Shaping a minibinder against exonuclease SbcD

A lone tryptophan stands out in this site on exonuclease SbcD from Enterobacteriaceae, set among strands bearing leucines, valines and several charged residues.

Target sequence: MPVTQPLAVIKGDLAAITAQLEQWRGVEQDPPVWLDIEITTEDYLHDIQRHIQALTEDLPVEVLLVRAAASSARKYCSTPSGRRSVN

Starting 79-residue minibinder: SPNPNRMLPLKILKEELEEVKKGLMPDNDFFILNLINGLKKVKKVYGDDPELKKIIKEMKDVLMKKYGDKYAKEIKELD

Modelled complex:
Amino acid sequence: MPVTQPLAVIKGDLAAITAQLEQWRGVEQDPPVWLDIEITTEDYLHDIQRHIQALTEDLPVEVLLVRAAASSARKYCSTPSGRRSVN
Amino acid sequence: SPNPNRMLPLKILKEELEEVKKGLMPDNDFFILNLINGLKKVKKVYGDDPELKKIIKEMKDVLMKKYGDKYAKEIKELD
């Protein structure tokens, strides 16, 4: 195989990510595509691992990173004082 | 067909490093542990690339500084 590792960026809420993943359904891809997933909502962050695993397990993809988008970085979990000493 | 984005993991990891330095990681174990796992994947495939080695080392050092109290064992797996 070529030494180049394919990589795709996918962003959105869970529904948008699901829709974008459909492009690999039934596709032959070797090596699997690495995914950089940017989540744009905070509503299900504690379940995000289970959701991503379920969405990707039957596709020729591997999750490289799951990141919160910058707008999601203000997450409700950091609202009280998330910028105290760290910026 | 999915024509993979030609973006190298170096650019993506540099962006993530800046977010970690700024303290923008979610207060959620999944994001930190997933980042460590992603770094392992990059190291496994690109372990001989000097720029990726350098960024992984820098990320490891920043993660240890900021999250070592809780995740030292996981971060050391990047060795």
């Amino acid at each position: 195989m070529p030494v180049t590792q394919p990589l795709a960026v996918i962003k959105g809420d869970l529904a948008a990510i699901t829709a974008q993943l459909e492009q690999w359904r039934g596709v032959e891809q070797d090596p699997p595509v690495w995914l950089d997933i940017e989540i744009t909502t905070e509503d299900y962050l504690h379940d995000i691992q289970r959701h991503i695993q379920a969405l990707t397990e039957d596709l020729p993809v591997e999750v490289l990173l799951v990141r919160a988008a910058a707008s999601s970085a203000r997450k409700y979990c950091s609202t009280p004082s998330g910028r105290r000493s760290v910026n | 067909s999915p024509n993979p984005n030609r973006m190298l993991p170096l650019k993506i990891l540099k962006e993530e490093l800046e977010e970690v330095k700024k303290g923008l990681m979610p207060d959620n174990d999944f994001f930190i542990l997933n980042l460590i796992n992603g770094l392992k994947k990059v190291k496994k495939v690109y372990g001989d690339d000097p720029e990726l080695k350098k960024i992984i080392k820098e990320m490891k050092d920043v993660l240890m500084k900021k999250y070592g109290d809780k995740y030292a064992k996981e971060i050391k797996e990047l060795d």

All structures and outcomes here are computed rather than measured, with each effect drawn from a comparison of modelled interfaces. Each candidate is judged against the parent sequence, meaning the best design so far, and its substitutions carry forward only if it outperforms that parent. Residues belong to the binder unless labelled as the target's.

Problem 1. How does p.Asp29Pro + p.Gly38Ala compare with the starting design?

Solution. It outperforms in silico and becomes the parent. In helix 2, Gly38 only grazes target Leu64, whereas Ala38 rests against target Leu64 and Leu65 in a shifted pose. The added methyl plausibly fills a hydrophobic gap, although Pro29 may contribute without any lasting contact.

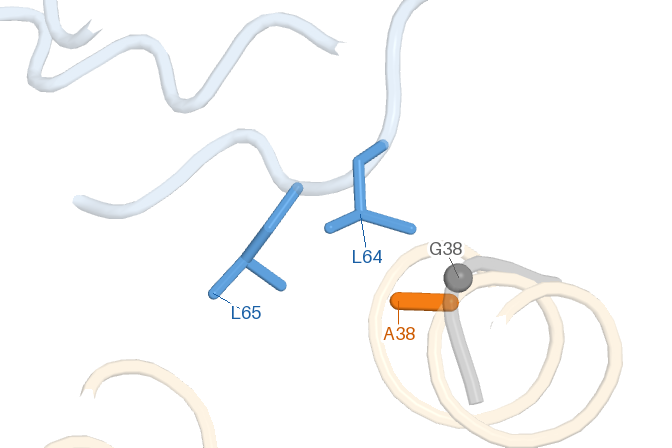
The p.Gly38Ala site, with the old residue gray, the new one orange, and target Leu64 and Leu65 blue. Each close-up shows one of several predicted models, with close polar atoms joined by dashes; the text follows the consensus of the predictions, so the two can differ.

Problem 2. What follows from p.Phe31Val + p.Asn34Tyr?

Solution. Predicted affinity decreases. Phe31 covers target Leu45, Val66, Arg67 and Ala68, a patch the smaller valine hardly reaches. Tyr34 meets target Gln49 but lacks the asparagine's hydrogen bond to the target Val66 backbone. The pose moves, and either loss could be responsible.

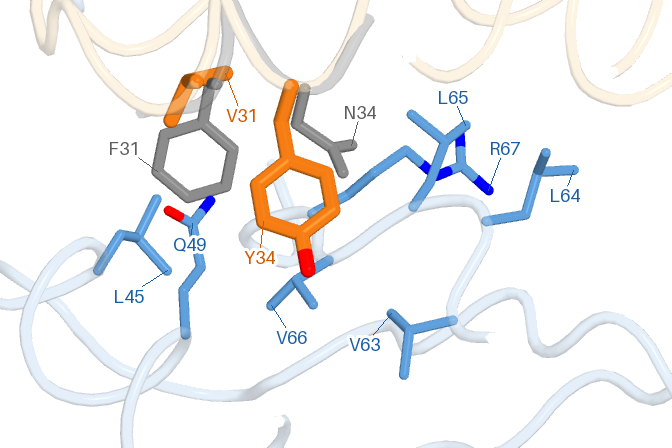
Substitutions p.Phe31Val + p.Asn34Tyr with target Leu45, Gln49 and Val66.

Problem 3. How does p.Asn5Asp + p.Asn28Glu fare?

Solution. It scores above the parent, and both substitutions stay. Loop residue 28 lies against target Leu45 before and after, while position 5 loses a faint touch on target Thr4. These contacts leave the gain unexplained.

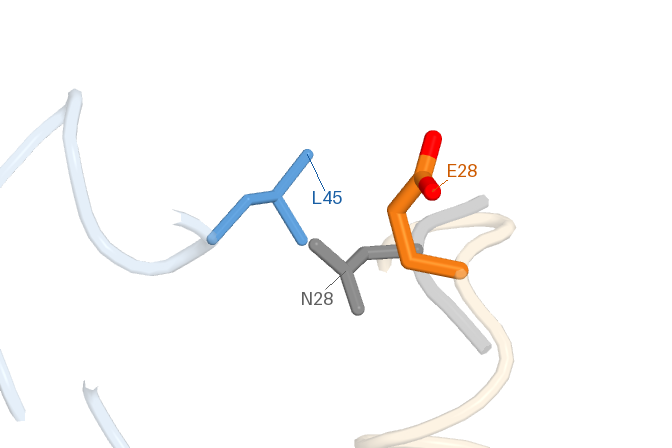
Substitution p.Asn28Glu beside target Leu45.

Problem 4. What does p.Leu24Lys + p.Lys60Ala do?

Solution. It is predicted to be neutral, so the parent stands. Loop residue 24 trades a glancing contact with target Ser71 for one with target Lys75. Position 60, in helix 3, remains outside the interface.

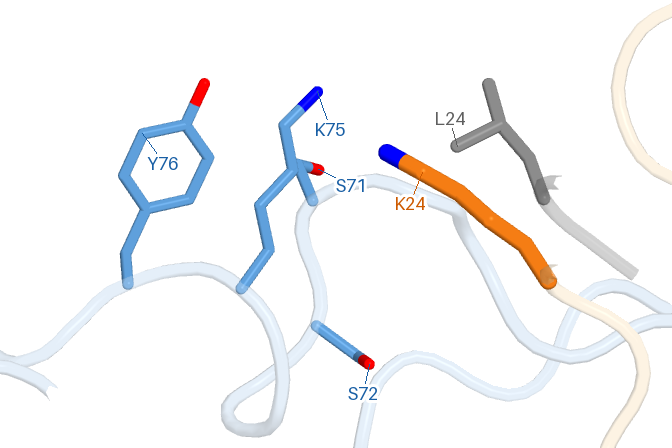
Substitution p.Leu24Lys with target Ser71 and Lys75.

Problem 5. What about p.Glu18Asp + p.Leu24Lys + p.Asp48Lys + p.Lys57Arg?

Solution. The set is computed to be favorable and carries forward. Lys24 brushes target Arg74, and the other three make no lasting contact. Nearby Pro26 gains target Leu45, but this candidate alone cannot assign the credit.

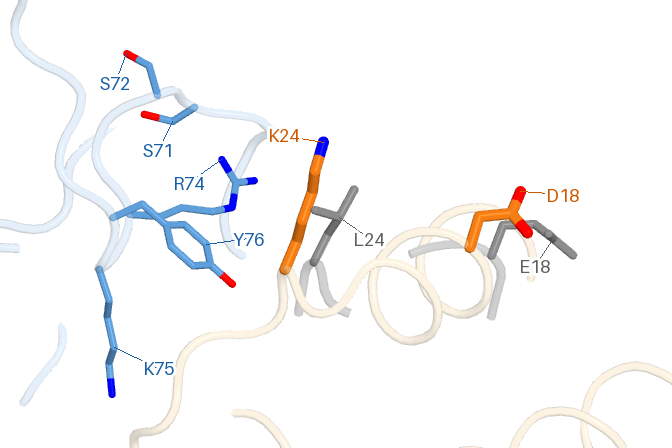
Substitutions p.Glu18Asp + p.Leu24Lys with target Arg74, Lys75 and Tyr76.

Problem 6. What happens with the reversion p.Lys24Leu?

Solution. It underperforms in silico. Either side chain only skims target Arg74, but with leucine, Glu28 leaves target Leu45. Lysine may help indirectly through the loop, and its neutral showing in candidate 4 suggests that the surrounding sequence matters.

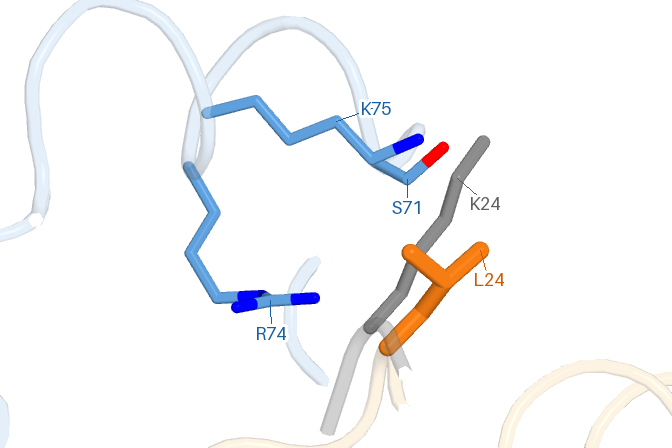
Substitution p.Lys24Leu near target Ser71, Arg74 and Lys75.

Problem 7. Where does p.Pro9Asn + p.Ile12Lys stand?

Solution. It scores far below the parent. In helix 1, Pro9 sits against target Leu7 and Trp34, and Ile12 against target Leu7 and Asp36. In the altered pose, Asn9 makes only light contacts and Lys12 keeps just target Leu7. Polar side chains probably suit this largely nonpolar patch poorly.

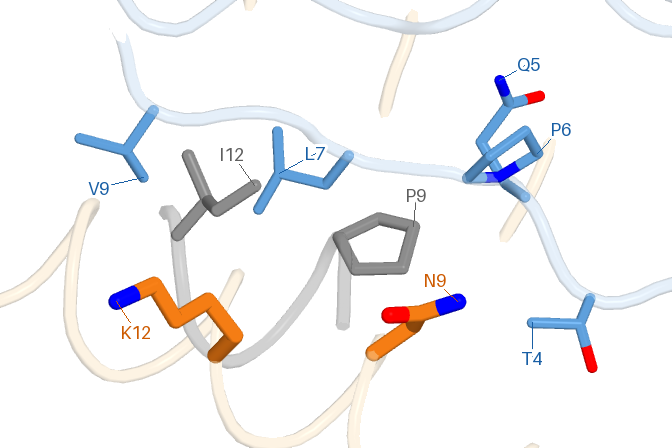
Substitutions p.Pro9Asn + p.Ile12Lys near target Leu7, with the old binder overlaid on the new pose.

Problem 8. What is the effect of p.Asp27Phe + p.Glu28Asn?

Solution. The pair is predicted to be deleterious. Phe27 finds no stable partner, Asn28 scarcely reaches target Leu45, and Phe30 and Phe31 both lose target Ile48. The loop may help position those rings.

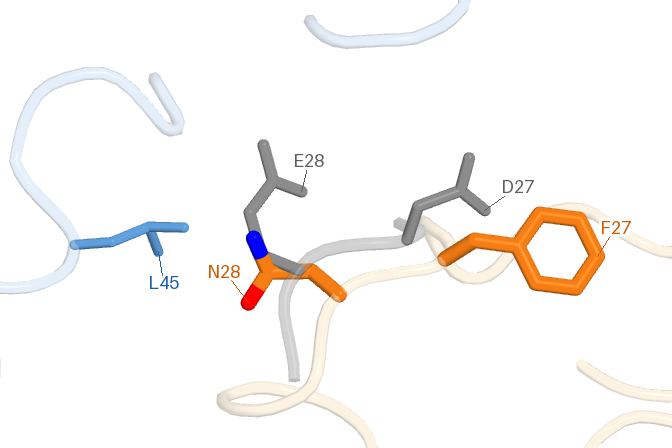
Substitutions p.Asp27Phe + p.Glu28Asn near target Leu45, with the old binder overlaid on the new pose.

Problem 9. How does p.Pro26Leu + p.Phe31Glu compare?

Solution. Predicted affinity decreases sharply. Glu31 forms a salt bridge with target Arg74 but gives up the ring's contacts with target Ile48 and Val66. Leu26 loses the proline's hold on target Leu45 and Ala68. The new charge pair apparently cannot repay the lost hydrophobic packing.

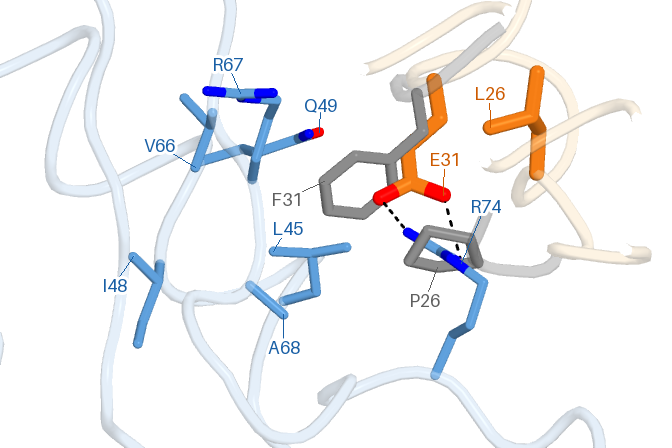
Substitutions p.Pro26Leu + p.Phe31Glu with target Leu45, Ile48, Val66 and Arg74.

Problem 10. What comes of p.Ile12Leu + p.Phe31Tyr?

Solution. It is computed to be strongly unfavorable. Leu12 retains target Leu7 and Asp36, but Tyr31 loses target Leu45 and Ile48 and merely grazes target Val66 as the binder moves. A hydroxyl may be costly to bury here, though the changed branching at position 12 could also matter.

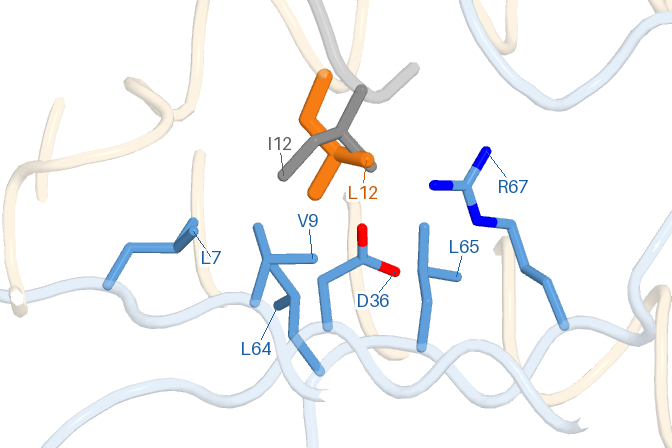
Substitution p.Ile12Leu with target Leu7 and Asp36.

Problem 11. How does p.Glu15Gln + p.Val42Phe perform?

Solution. It scores below the parent. Uncharged Gln15 forfeits the salt bridge to target Arg67. Phe42 meets target Trp34 and Leu64 as valine does, but its bulk may cause the accompanying change of pose. A new bridge from Glu19 to target Arg67 does not rescue the candidate.

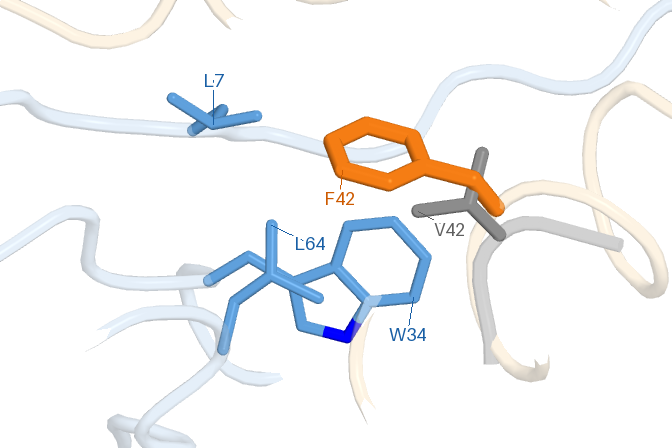
Substitution p.Val42Phe with target Leu7, Trp34 and Leu64.

Problem 12. What does p.Leu35Phe change?

Solution. Predicted affinity holds about level, and the parent stays. Both side chains lean on target Leu65, suggesting that this helix 2 position accepts a larger hydrophobic group without profiting from it.

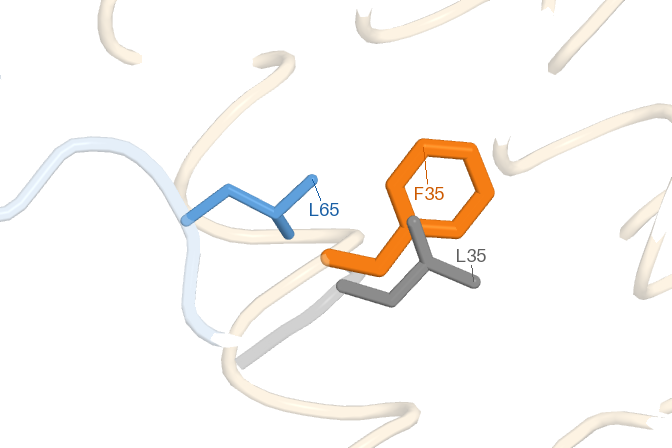
Substitution p.Leu35Phe beside target Leu65.

Problem 13. What results from p.Leu8Ile + p.Asn34Glu?

Solution. It underperforms heavily in silico. Ile8 loses the leucine's contact with target Leu7, the hydrogen bond from position 34 to the target Val66 backbone disappears, and the binder shifts. Glutamate is longer than asparagine and lacks its amide donor, which may explain part of the drop.

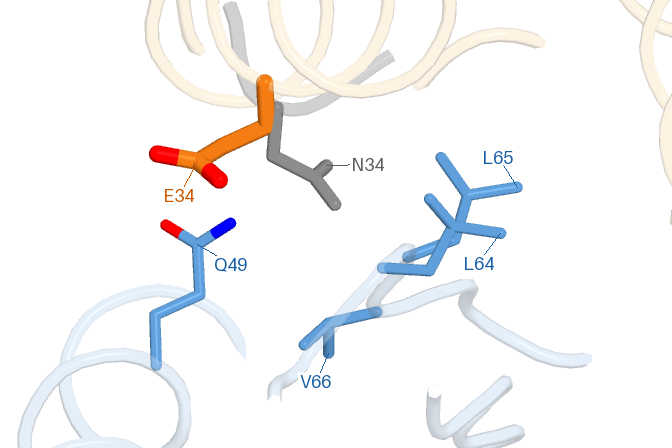
Substitution p.Asn34Glu with target Gln49, Leu64, Leu65 and Val66.

Problem 14. Where does p.Lys24Ile + p.Glu28Arg land?

Solution. It is computed to be unfavorable. Ile24 only brushes target Ala73, while Arg28 exchanges target Leu45 for a faint touch on target His46. Pro26 also leaves target Leu45, so a poorly seated loop is a plausible cause.

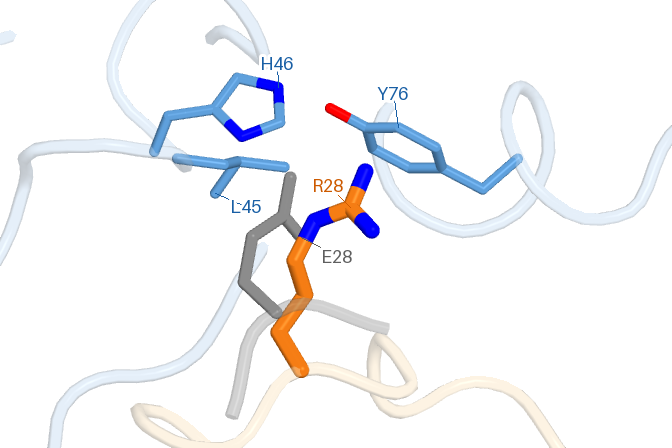
Substitution p.Glu28Arg with target Leu45 and His46.

Problem 15. How does p.Asn34Ser + p.Asp69Lys fare?

Solution. Predicted affinity decreases. Ser34 preserves the hydrogen bond to the target Val66 backbone, and position 69 has no steady partner either way. However, Phe31 loses target Ile48 and Lys41 loses its bond to the target Val63 backbone, so keeping one hydrogen bond seems insufficient.

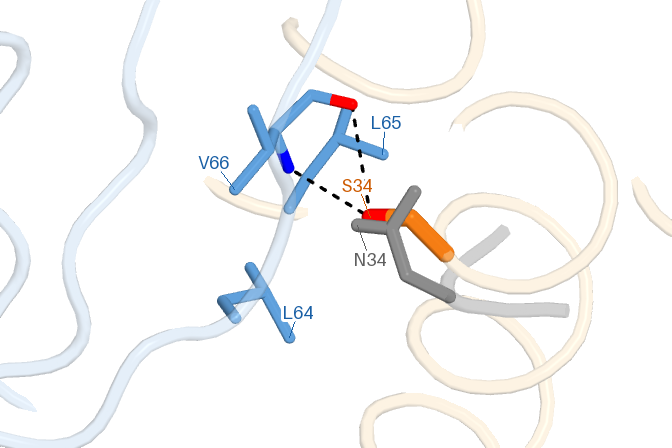
Substitution p.Asn34Ser with target Leu64, Leu65 and Val66.

Problem 16. What follows from p.Leu8Met + p.Asp27Trp?

Solution. It is predicted to be deleterious. Met8 keeps target Leu7. Trp27 reaches target Leu45, unlike the aspartate, but Pro26 and Glu28 lose that same residue. The large ring may simply displace its neighbors.

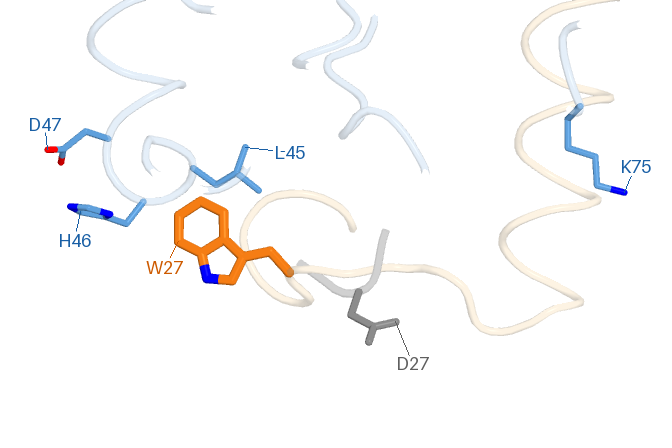
Substitution p.Asp27Trp with target Leu45, His46 and Asp47.

Problem 17. What is the effect of p.Phe30Ile?

Solution. It scores far below the parent. Phe30, early in helix 2, spans target Ile48, Gln49 and Val66, whereas isoleucine retains only the glutamine. This single substitution suggests that the ring's reach from target helix to target strand matters beyond hydrophobicity alone.

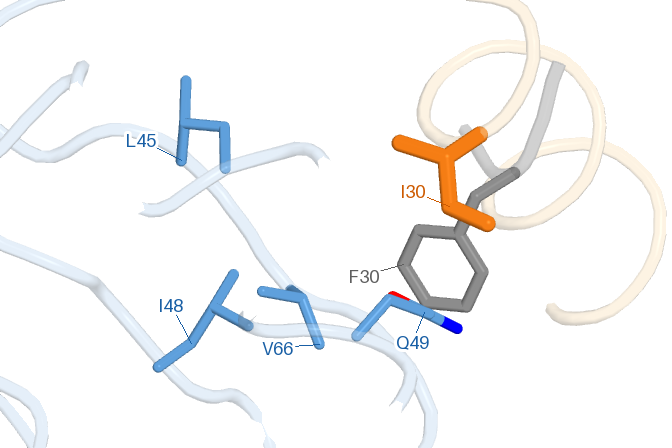
Substitution p.Phe30Ile with target Ile48, Gln49 and Val66.

Problem 18. What happens with p.Pro9Leu?

Solution. It is predicted to be beneficial and is kept. Leu9 retains target Leu7 but not target Trp34. Meanwhile, Asn3 gains a hydrogen bond to the target Val3 backbone, and Asp5 settles against target Gln5 and Pro6. Replacing proline may relax helix 1 and let the binder's N-terminus lie closer.

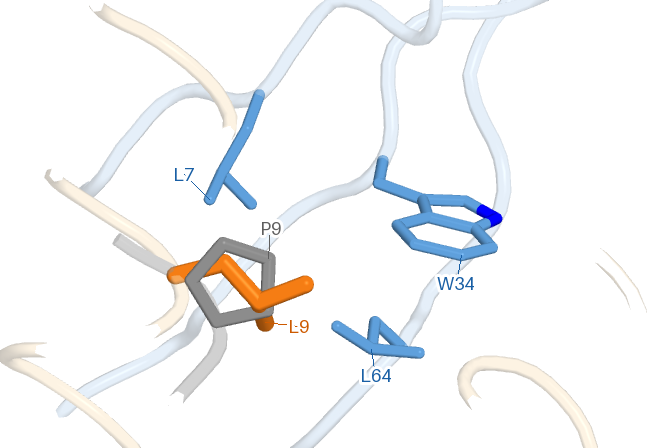
Substitution p.Pro9Leu with target Leu7, Trp34 and Leu64.

Problem 19. How does p.Asn3Val + p.Glu15Tyr + p.Glu16Asp + p.Tyr46Gln compare?

Solution. Predicted affinity decreases steeply. Val3 lacks the hydrogen bond to the target backbone, and Tyr15 touches target Arg67 without a salt bridge. Asp16 still pairs with that arginine but approaches the like-charged target Asp36. Gln46 loses the tyrosine's contacts with target Val3, Gln5 and Trp34. Any of these could contribute.

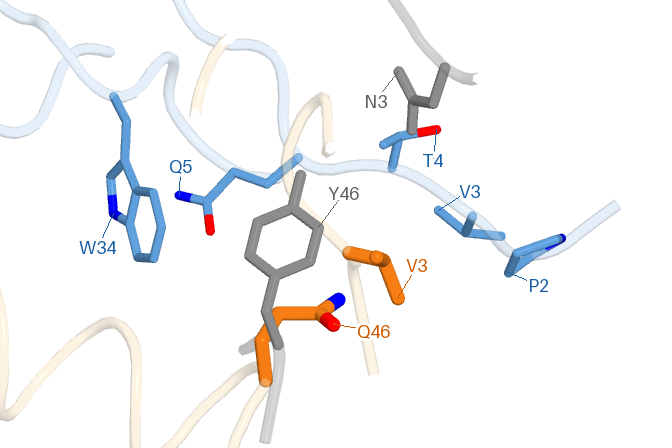
Substitutions p.Asn3Val + p.Tyr46Gln with target Val3, Gln5 and Trp34.

The best design overall is candidate 18, which scores far above the start and has a confidently predicted interface. It carries p.Asn5Asp + p.Pro9Leu + p.Glu18Asp + p.Leu24Lys + p.Asn28Glu + p.Asp29Pro + p.Gly38Ala + p.Asp48Lys + p.Lys57Arg.

Final sequence: SPNPDRMLLLKILKEELDEVKKGKMPDEPFFILNLINALKKVKKVYGKDPELKKIIREMKDVLMKKYGDKYAKEIKELD

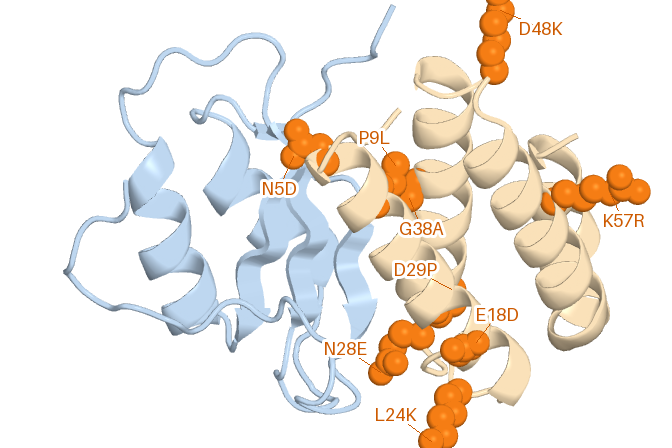
The final complex, with the target pale blue, the binder pale orange, and side chains that differ from the start as orange spheres.

The predictions favor a hydrophobic face laid across the target's strands. Helix 1 offers aliphatic Leu8, Leu9 and Ile12 to target Leu7. Helix 2 places Phe30 and Phe31 at target Val66, leucine or phenylalanine at position 35 against target Leu65, and compact Ala38 and Val42 at target Leu64. Val45 and Tyr46 cover target Trp34.

Around this face, the favored polar residues are Asn34, bonded to the target backbone, acidic Glu15 and Glu16 at target Arg67, and Lys41 at target Glu62, with Lys24 and Glu28 in the loop. Single substitutions argue against isoleucine at position 30, proline at 9 and leucine at 24. Combined substitutions argue, less certainly, against replacing Phe31 or Asn34, putting polar groups on the hydrophobic face, removing the charge at position 15, or adding aromatic bulk at 27.